# Reading the interface between a minibinder and a DUF3077 domain-containing protein

The target, a DUF3077 domain-containing protein: MSEVITHAYTPMMNVDAMSEQDCRQALKDLLQDGFAKDQQLIELKVGCQKLDGMLVKLLDLFISESYSKLHAEMKPMAEYLQEQRAAQAARKVH

The starting minibinder, 94 residues long: MSRLEKILEEAKKFKFDEEFQKILKKIEKVGKSEDPDLEELQKLFFEGFVYLYEKMEKNPELTDKAKKEIEEGFYLLAEINNFLQEAIEKIMKN

Structure prediction before any mutation:
Amino acid sequence: MSEVITHAYTPMMNVDAMSEQDCRQALKDLLQDGFAKDQQLIELKVGCQKLDGMLVKLLDLFISESYSKLHAEMKPMAEYLQEQRAAQAARKVH
Amino acid sequence: MSRLEKILEEAKKFKFDEEFQKILKKIEKVGKSEDPDLEELQKLFFEGFVYLYEKMEKNPELTDKAKKEIEEGFYLLAEINNFLQEAIEKIMKN
């Protein structure tokens, strides 16, 4: 839940009451949050680009009626996602 | 946003089975937000991908109905992936 906590909730900072050290720390925190968001976007973009090529291949296999090859081509990604889903469920228990 | 809604309206013209419709309704709910959670949308995309994979496992004879649903599912996933890429690119350019 990277979005659960804080970016939709921004406390009203009283900048006039903050020490210079507090302002410096707040700036560091904001910069780190920006880098983390940029990394998430890059990972999503790379994922979408990879999927674009895969979806074209899968559709080509479907049109050529190569259903066994289509299923085999999907299998590594599908099993990875099934494992990721199971790992996420285990984290909720803990 | 409005593009995702158009994609989903076209998808409703095809009668996907109930399990896939549940995924599409979740995608629709995300798409109605003022600032849709792109990470959540990609997770729902992957739920659709796994669904199509599991449908093929459950239907080894691949009836004509199952084949048509799988084909429509791939086209829909491709359109959603394109929407994701465009949305990410807009955010990264700002």

The site is almost entirely helical. Its hydrophobic middle includes target L51, L55, L58, M74 and M77. Target F62, Y67 and L70 lie toward one end, and target L41, L44 and C48 toward the other, with polar target residues such as K45, D52, Q82 and R85 alongside. The binder meets this surface with helices 3 and 4 and the loop between them.

All structures and binding effects here come from computer models, and none is measured. Each variant is compared with the parent, the best design up to that point, and every substitution is in the binder.

## The central patch and its borders

Q: Assume F to Y at position 49 and L to F at position 62 are introduced. Is binding predicted to drop?

A: No, it is predicted to rise, and this variant becomes the parent. On helix 3, binder Y49 keeps the old ring's contacts with target M54, L58, M74, M77 and A78, and adds a hydrogen bond to the backbone of target M74. In the loop, binder F62 rests against target Y67, as the leucine does in the starting design. A satisfied hydroxyl and a pairing of aromatic rings are both plausible benefits, but their effects cannot be separated here.

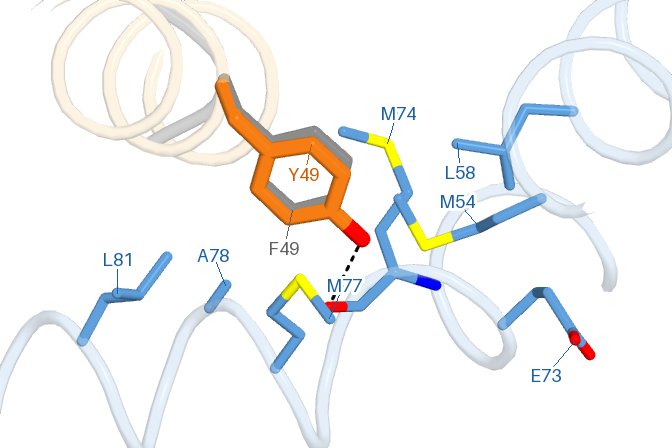
F to Y at position 49, with the old side chain gray, the new one orange, and target residues including M54, L58, M74 and M77 blue. These views use one predicted model apiece and draw its polar contacts as dashes; some don't hold up in repeat predictions, and the text doesn't count them.

Q: Do K to R at position 67 and E to D at position 71 make the binder bind better?

A: No, predicted binding is far worse. On helix 4, binder residue 67 switches from target Y67 to target F62, which residue 71 still touches. Binder F74 gains target F62 but loses target L59 and L70. Both charges are preserved, so side-chain shape or reach is the likelier problem.

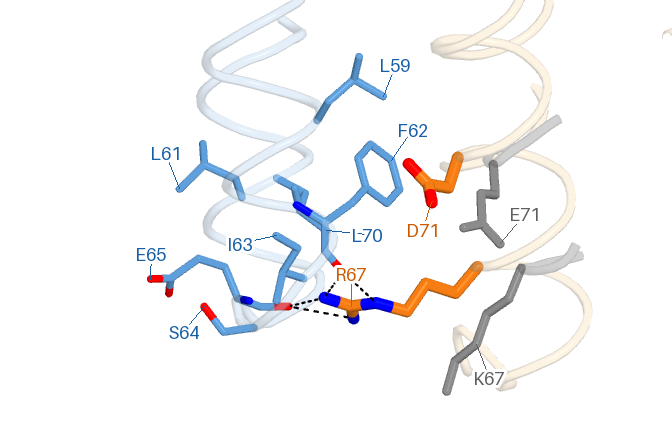
K to R at position 67 and E to D at position 71, near target L59, F62 and L70.

Q: Would you expect Q to I at position 42 and L to I at position 77 to help the binder engage the target?

A: No, they are expected to hinder it. Binder I42 retains the contact with target L44, and binder I77 settles against target L55, which the leucine only grazes. Other contacts appear too, although binder L84 loses target C48. The contacts do not readily explain the decline.

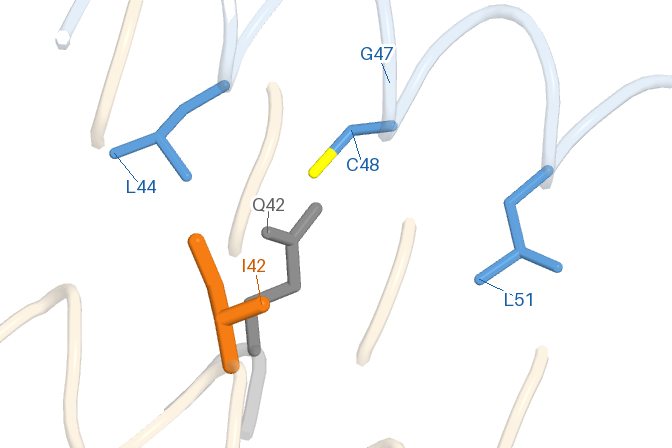
Q to I at position 42, beside target L44, C48 and L51.

Q: Would E to H at position 54 and I to Y at position 70 hurt how the binder sticks?

A: Yes, they are predicted to hurt. Binder E54 makes a hydrogen bond to target Q82 and a salt bridge with target R85, whereas the mostly neutral histidine simply leans on target Q82. Binder residue 70 touches target F62 either way. The lost polar pairing is a reasonable suspect, though the bulkier tyrosine may contribute.

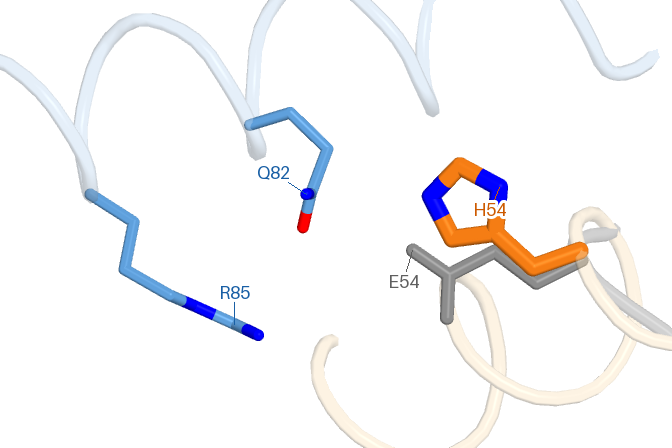
E to H at position 54, with target Q82 and R85.

## Helix 4 and the neighbouring loop

Q: Compared with the parent, does the variant with N to Q at position 82 and L to M at position 84 have improved binding?

A: No, predicted binding is on a par, and the parent stays. Binder N82 only brushes target D52, and the glutamine finds no lasting partner. Binder M84 covers target C48 as the leucine does, suggesting that a flexible hydrophobic chain of similar size can serve there.

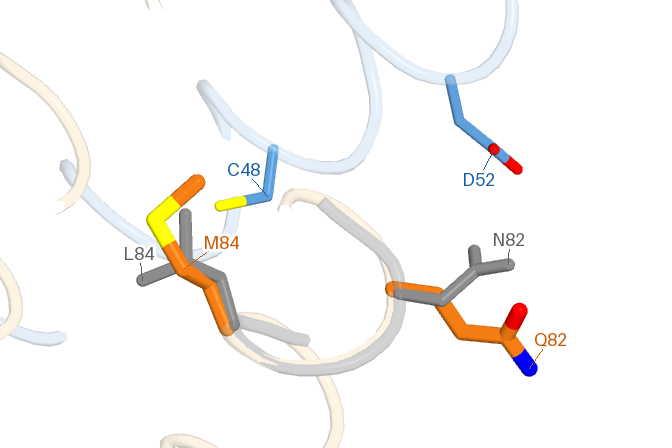
L to M at position 84 and N to Q at position 82, with target C48 and D52.

Q: Assume M to R at position 56 and I to T at position 88 are introduced. Is binding predicted to drop?

A: Yes, it is predicted to drop sharply. In the parent, binder M56 lies against target L70, H71 and M74, and binder I88 against target L44 and K45. The variant cannot be placed reliably, so its contacts are unknown. Adding charge at one hydrophobic contact and a smaller, polar group at another could weaken both ends of the interface.

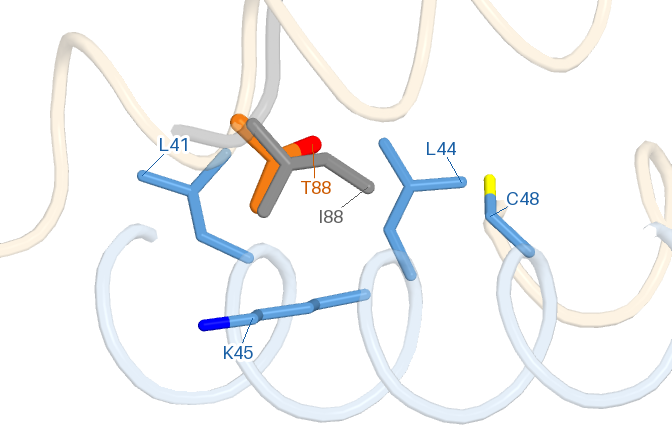
I to T at position 88, near target L41, L44, K45 and C48.

Q: Do K to N at position 67 and E to V at position 71 make the binder bind better?

A: No, computed binding is much worse. The parent's K67 reaches target Y67 and its E71 reaches target F62, but the variant has no trustworthy docking. This pair of positions has now fared badly with charges both kept and removed, without revealing which position is sensitive.

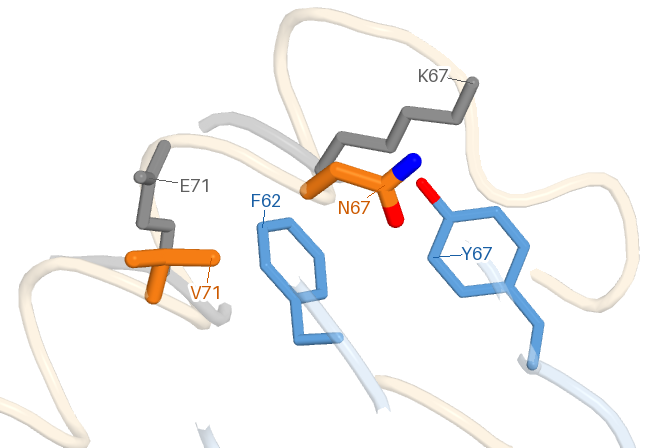
K to N at position 67 and E to V at position 71, with target F62 and Y67.

Q: Would you expect F to M at position 62 and N to M at position 94 to help engagement?

A: No, they are expected to hinder it greatly. Binder M62 touches target F62 as well as target Y67, while binder residue 94 has no stable contact in either form. The whole binder shifts, however: its Y49 loses target M54 and the backbone hydrogen bond, and its F45 loses target L55. The loop's ring may help set the binder's orientation, though this pairing cannot prove it.

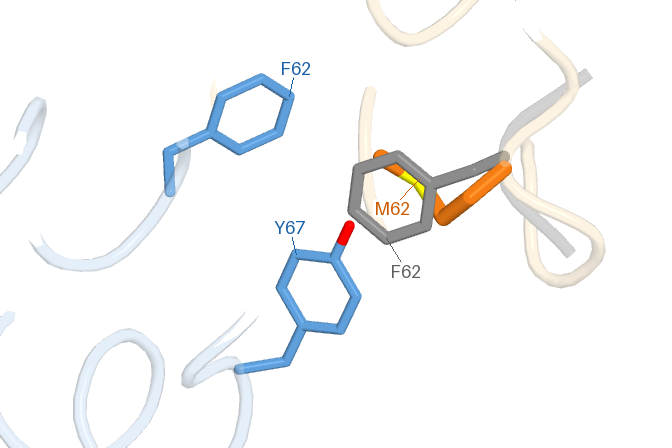
F to M at position 62 near target F62 and Y67, with the old binder laid onto the new pose.

Q: Would M to I at position 56 and F to W at position 74 hurt how the binder sticks?

A: Yes, they are predicted to hurt badly, leaving the binder's placement uncertain. The parent's F74 nestles among target L58, L59, L70 and M74, and its M56 shares the latter two partners. A larger ring and a beta-branched chain may fit this shared patch poorly.

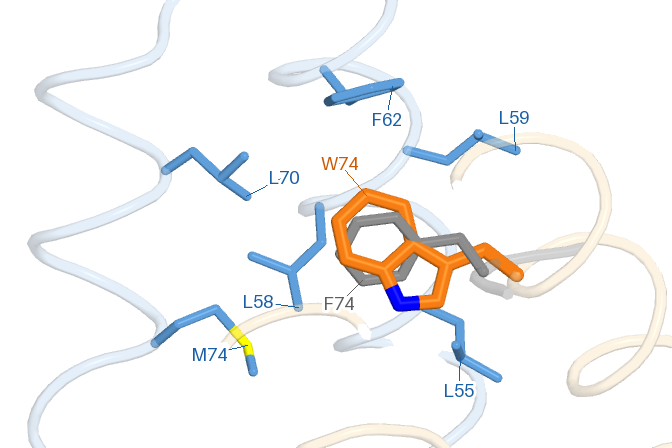
F to W at position 74, among target L58, L59, L70 and M74.

Q: Compared with the parent, does the variant with L to F at position 84 and E to Y at position 89 have improved binding?

A: No, predicted binding declines steeply, and no dependable complex emerges. In the parent, binder L84 sits on target C48 and binder E89 just reaches target K45. Since methionine is tolerated at position 84, a rigid ring may be too bulky there, although the tyrosine could also be responsible.

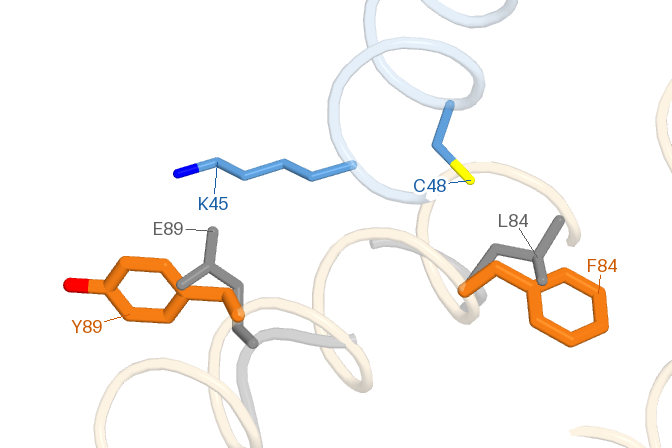
L to F at position 84 and E to Y at position 89, with target K45 and C48.

## Helix 3 and its partners on helix 4

Q: Assume E to L at position 39 and F to W at position 74 are introduced. Is binding predicted to drop?

A: Yes, it is predicted to drop. Binder residue 39 trades a hydrogen bond with target Q40 for hydrophobic contact with target L44. Binder W74 keeps target L58, L59 and M74 but loses target L70. Both variants carrying this tryptophan fall behind, which suggests that phenylalanine fits better, though neither tests it alone.

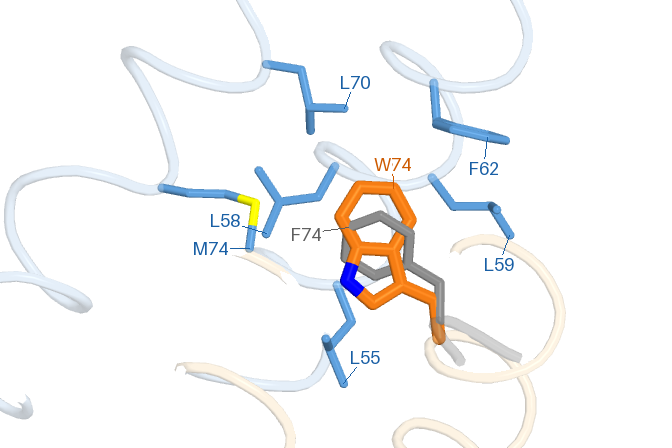
F to W at position 74, with target L55, L58, L59, F62, L70 and M74.

Q: Do F to M at position 46 and Q to M at position 85 make the binder bind better?

A: No, predicted binding stays about the same, and neither is kept. Binder M46 preserves the ring's contacts with target L51, M77 and L81, so hydrophobic character may be enough there. Binder M85 adds target Q49 and D52 to the contact with target C48, but these polar partners probably offer methionine little.

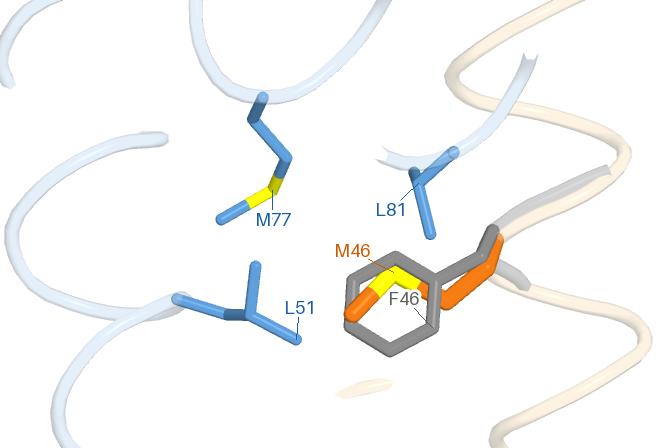
F to M at position 46, with target L51, M77 and L81.

Q: Would you expect M to L at position 56 and E to N at position 89 to help engagement?

A: No, modelled engagement seems unaffected, so the parent stands. Binder L56 holds target L70 but lets go of target H71 and M74, while binder N89 turns a marginal contact with target K45 into a hydrogen bond. The loss and gain may cancel, or both may be minor.

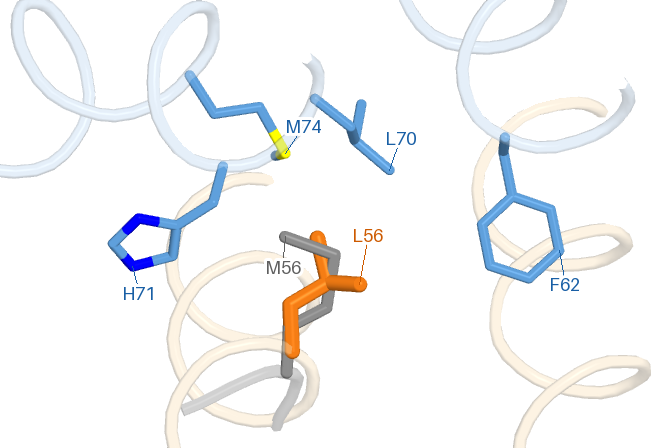
M to L at position 56, near target F62, L70, H71 and M74.

Q: Would V to I at position 50 and Y to K at position 53 hurt how the binder sticks?

A: Yes, the predicted harm is large, and the variant has no convincing placement. The parent's V50 meets target L81 and Q82, and its Y53 spreads across target H71, M74, K75 and A78. Lysine lacks that broad face and would bring positive charge near target K75. It is the likelier cause, though the isoleucine is not cleared.

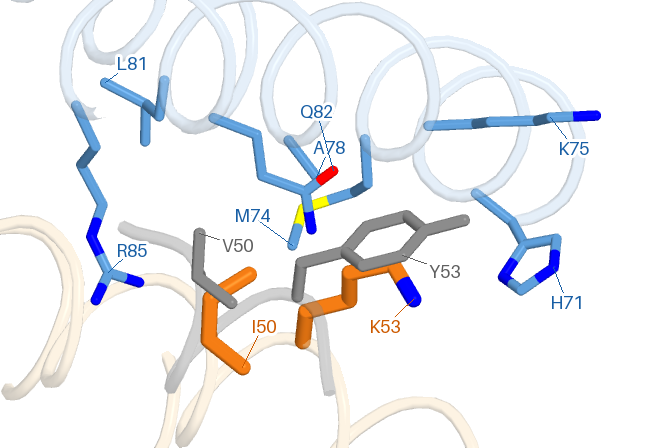
Y to K at position 53 and V to I at position 50, near target H71, M74, K75, A78 and L81.

Q: Compared with the parent, does the variant with Q to E at position 42 and E to G at position 71 have improved binding?

A: No, computed binding is level, and the parent is retained. Binder E42 still lies against target L44, while glycine at position 71 gives up most of the contact with target F62. That side chain seems dispensable, which points toward position 67 in the earlier paired losses, although aspartate or valine at 71 could carry costs of their own.

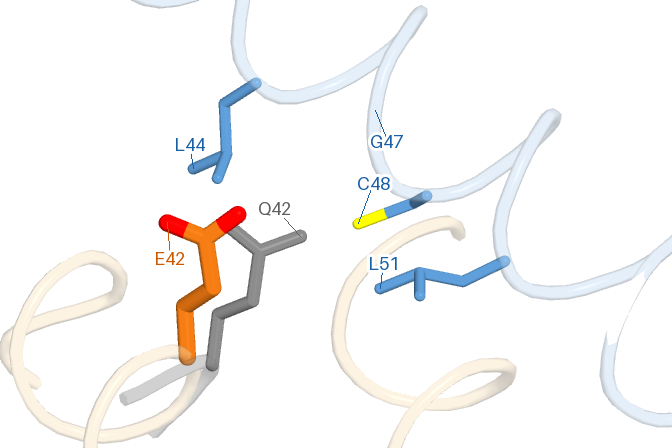
Q to E at position 42, beside target L44, C48 and L51.

Q: Assume Y to F at position 49 and M to F at position 56 are introduced. Is binding predicted to drop?

A: Yes, a drop is predicted. Binder F49 keeps the ring's packing but cannot hydrogen-bond to the backbone of target M74. Binder F56 keeps target L70 and H71, exchanging target M74 for target Y67. This fits a useful role for the tyrosine hydroxyl, but the second substitution prevents a clean test.

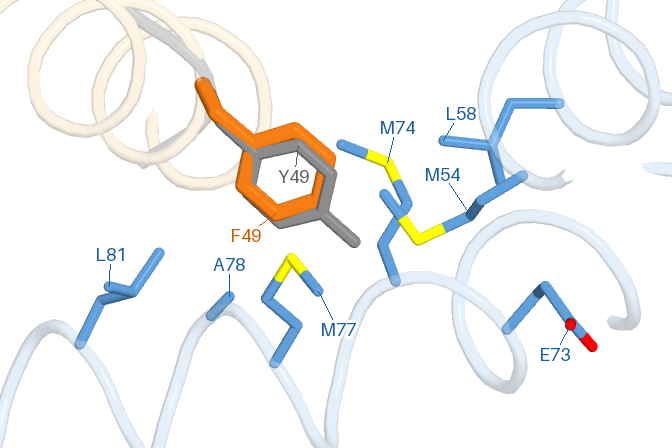
Y to F at position 49, among target M54, L58, M74, M77 and A78.

## Around target D38 and L41

Q: Do L to P at position 38 and M to L at position 92 make the binder bind better?

A: Yes, predicted binding goes up, and this variant becomes the parent. Binder residue 38 only skims target L44 in either form, and it sits near the start of helix 3, where proline is more easily accommodated. Binder L92 meets target D38 and L41, where the methionine meets target K45. Elsewhere, binder F74 gains target F62, binder L77 gains target L55, and binder N81 forms a hydrogen bond to target D52. Helix 4 may be better seated, through either substitution or both.

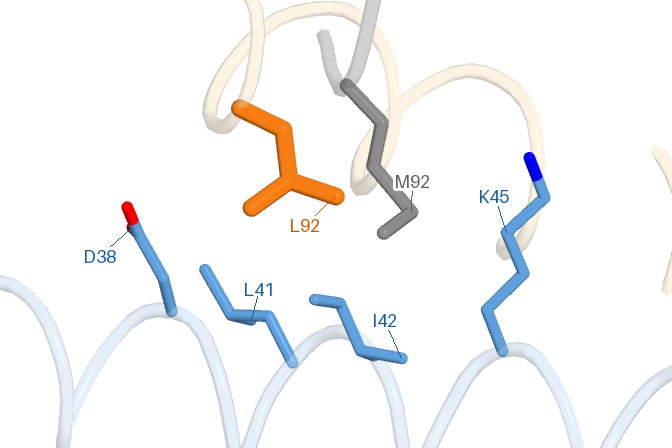
M to L at position 92, with target D38, L41, I42 and K45.

Q: Would you expect E to Y at position 54 and L to E at position 92 to help engagement?

A: No, they are expected to hinder it severely, and the bound arrangement becomes unreliable. Tyrosine cannot reproduce the salt bridge from binder E54 to target R85. Glutamate at position 92 would put a negative charge beside target D38 and hydrophobic target L41. Either could account for the loss.

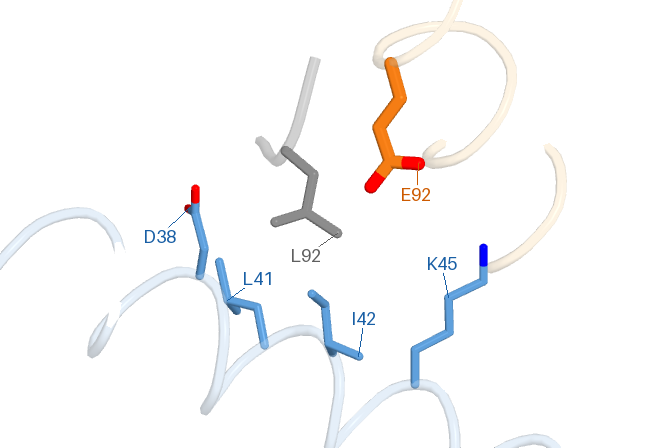
L to E at position 92 near target D38, L41, I42 and K45, with the variant laid onto the earlier design's pose.

## The whole interface

The best design overall carries F to Y at position 49, L to F at position 62, L to P at position 38 and M to L at position 92. It is predicted to bind better than the start, and its interface is modelled with confidence.

Its sequence: MSRLEKILEEAKKFKFDEEFQKILKKIEKVGKSEDPDPEELQKLFFEGYVYLYEKMEKNPEFTDKAKKEIEEGFYLLAEINNFLQEAIEKILKN

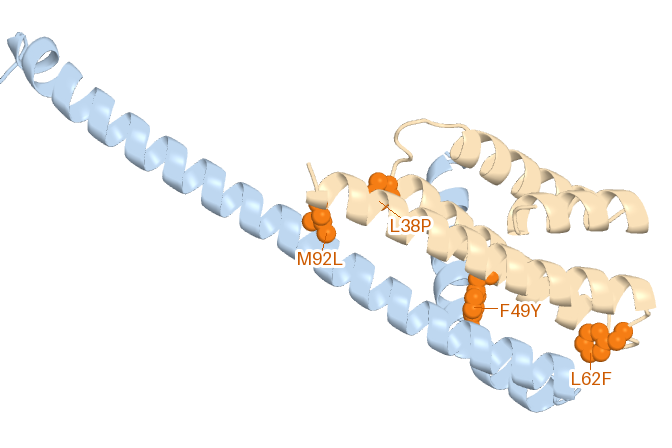
The whole final complex, with the target pale blue, the binder pale orange, and side chains that differ from the start as orange spheres.

Because substitutions come in pairs, preferences at single positions are inferences. The predictions favor an aromatic core of binder Y49, Y53 and F74 around target M74, with the Y49 hydroxyl reaching the target backbone. Hydrophobic binder residues 45, 46, 50, 56, 77, 84, 88 and 92 extend that core, and binder F62 meets target Y67. Methionine appears acceptable at 46 and 84, as does leucine at 56. Among the binder's polar residues, the predictions favor keeping E54 opposite target Q82 and R85, along with K67, while N81 supplies hydrogen bonds to target C48 and D52 in the best design.

The predictions argue against charged or small polar replacements at binder positions 53, 56, 88 and 92, and against losing the acid at 54. They also discourage extra bulk where the fit seems snug already: tryptophan at 74, or phenylalanine at 56 or 84.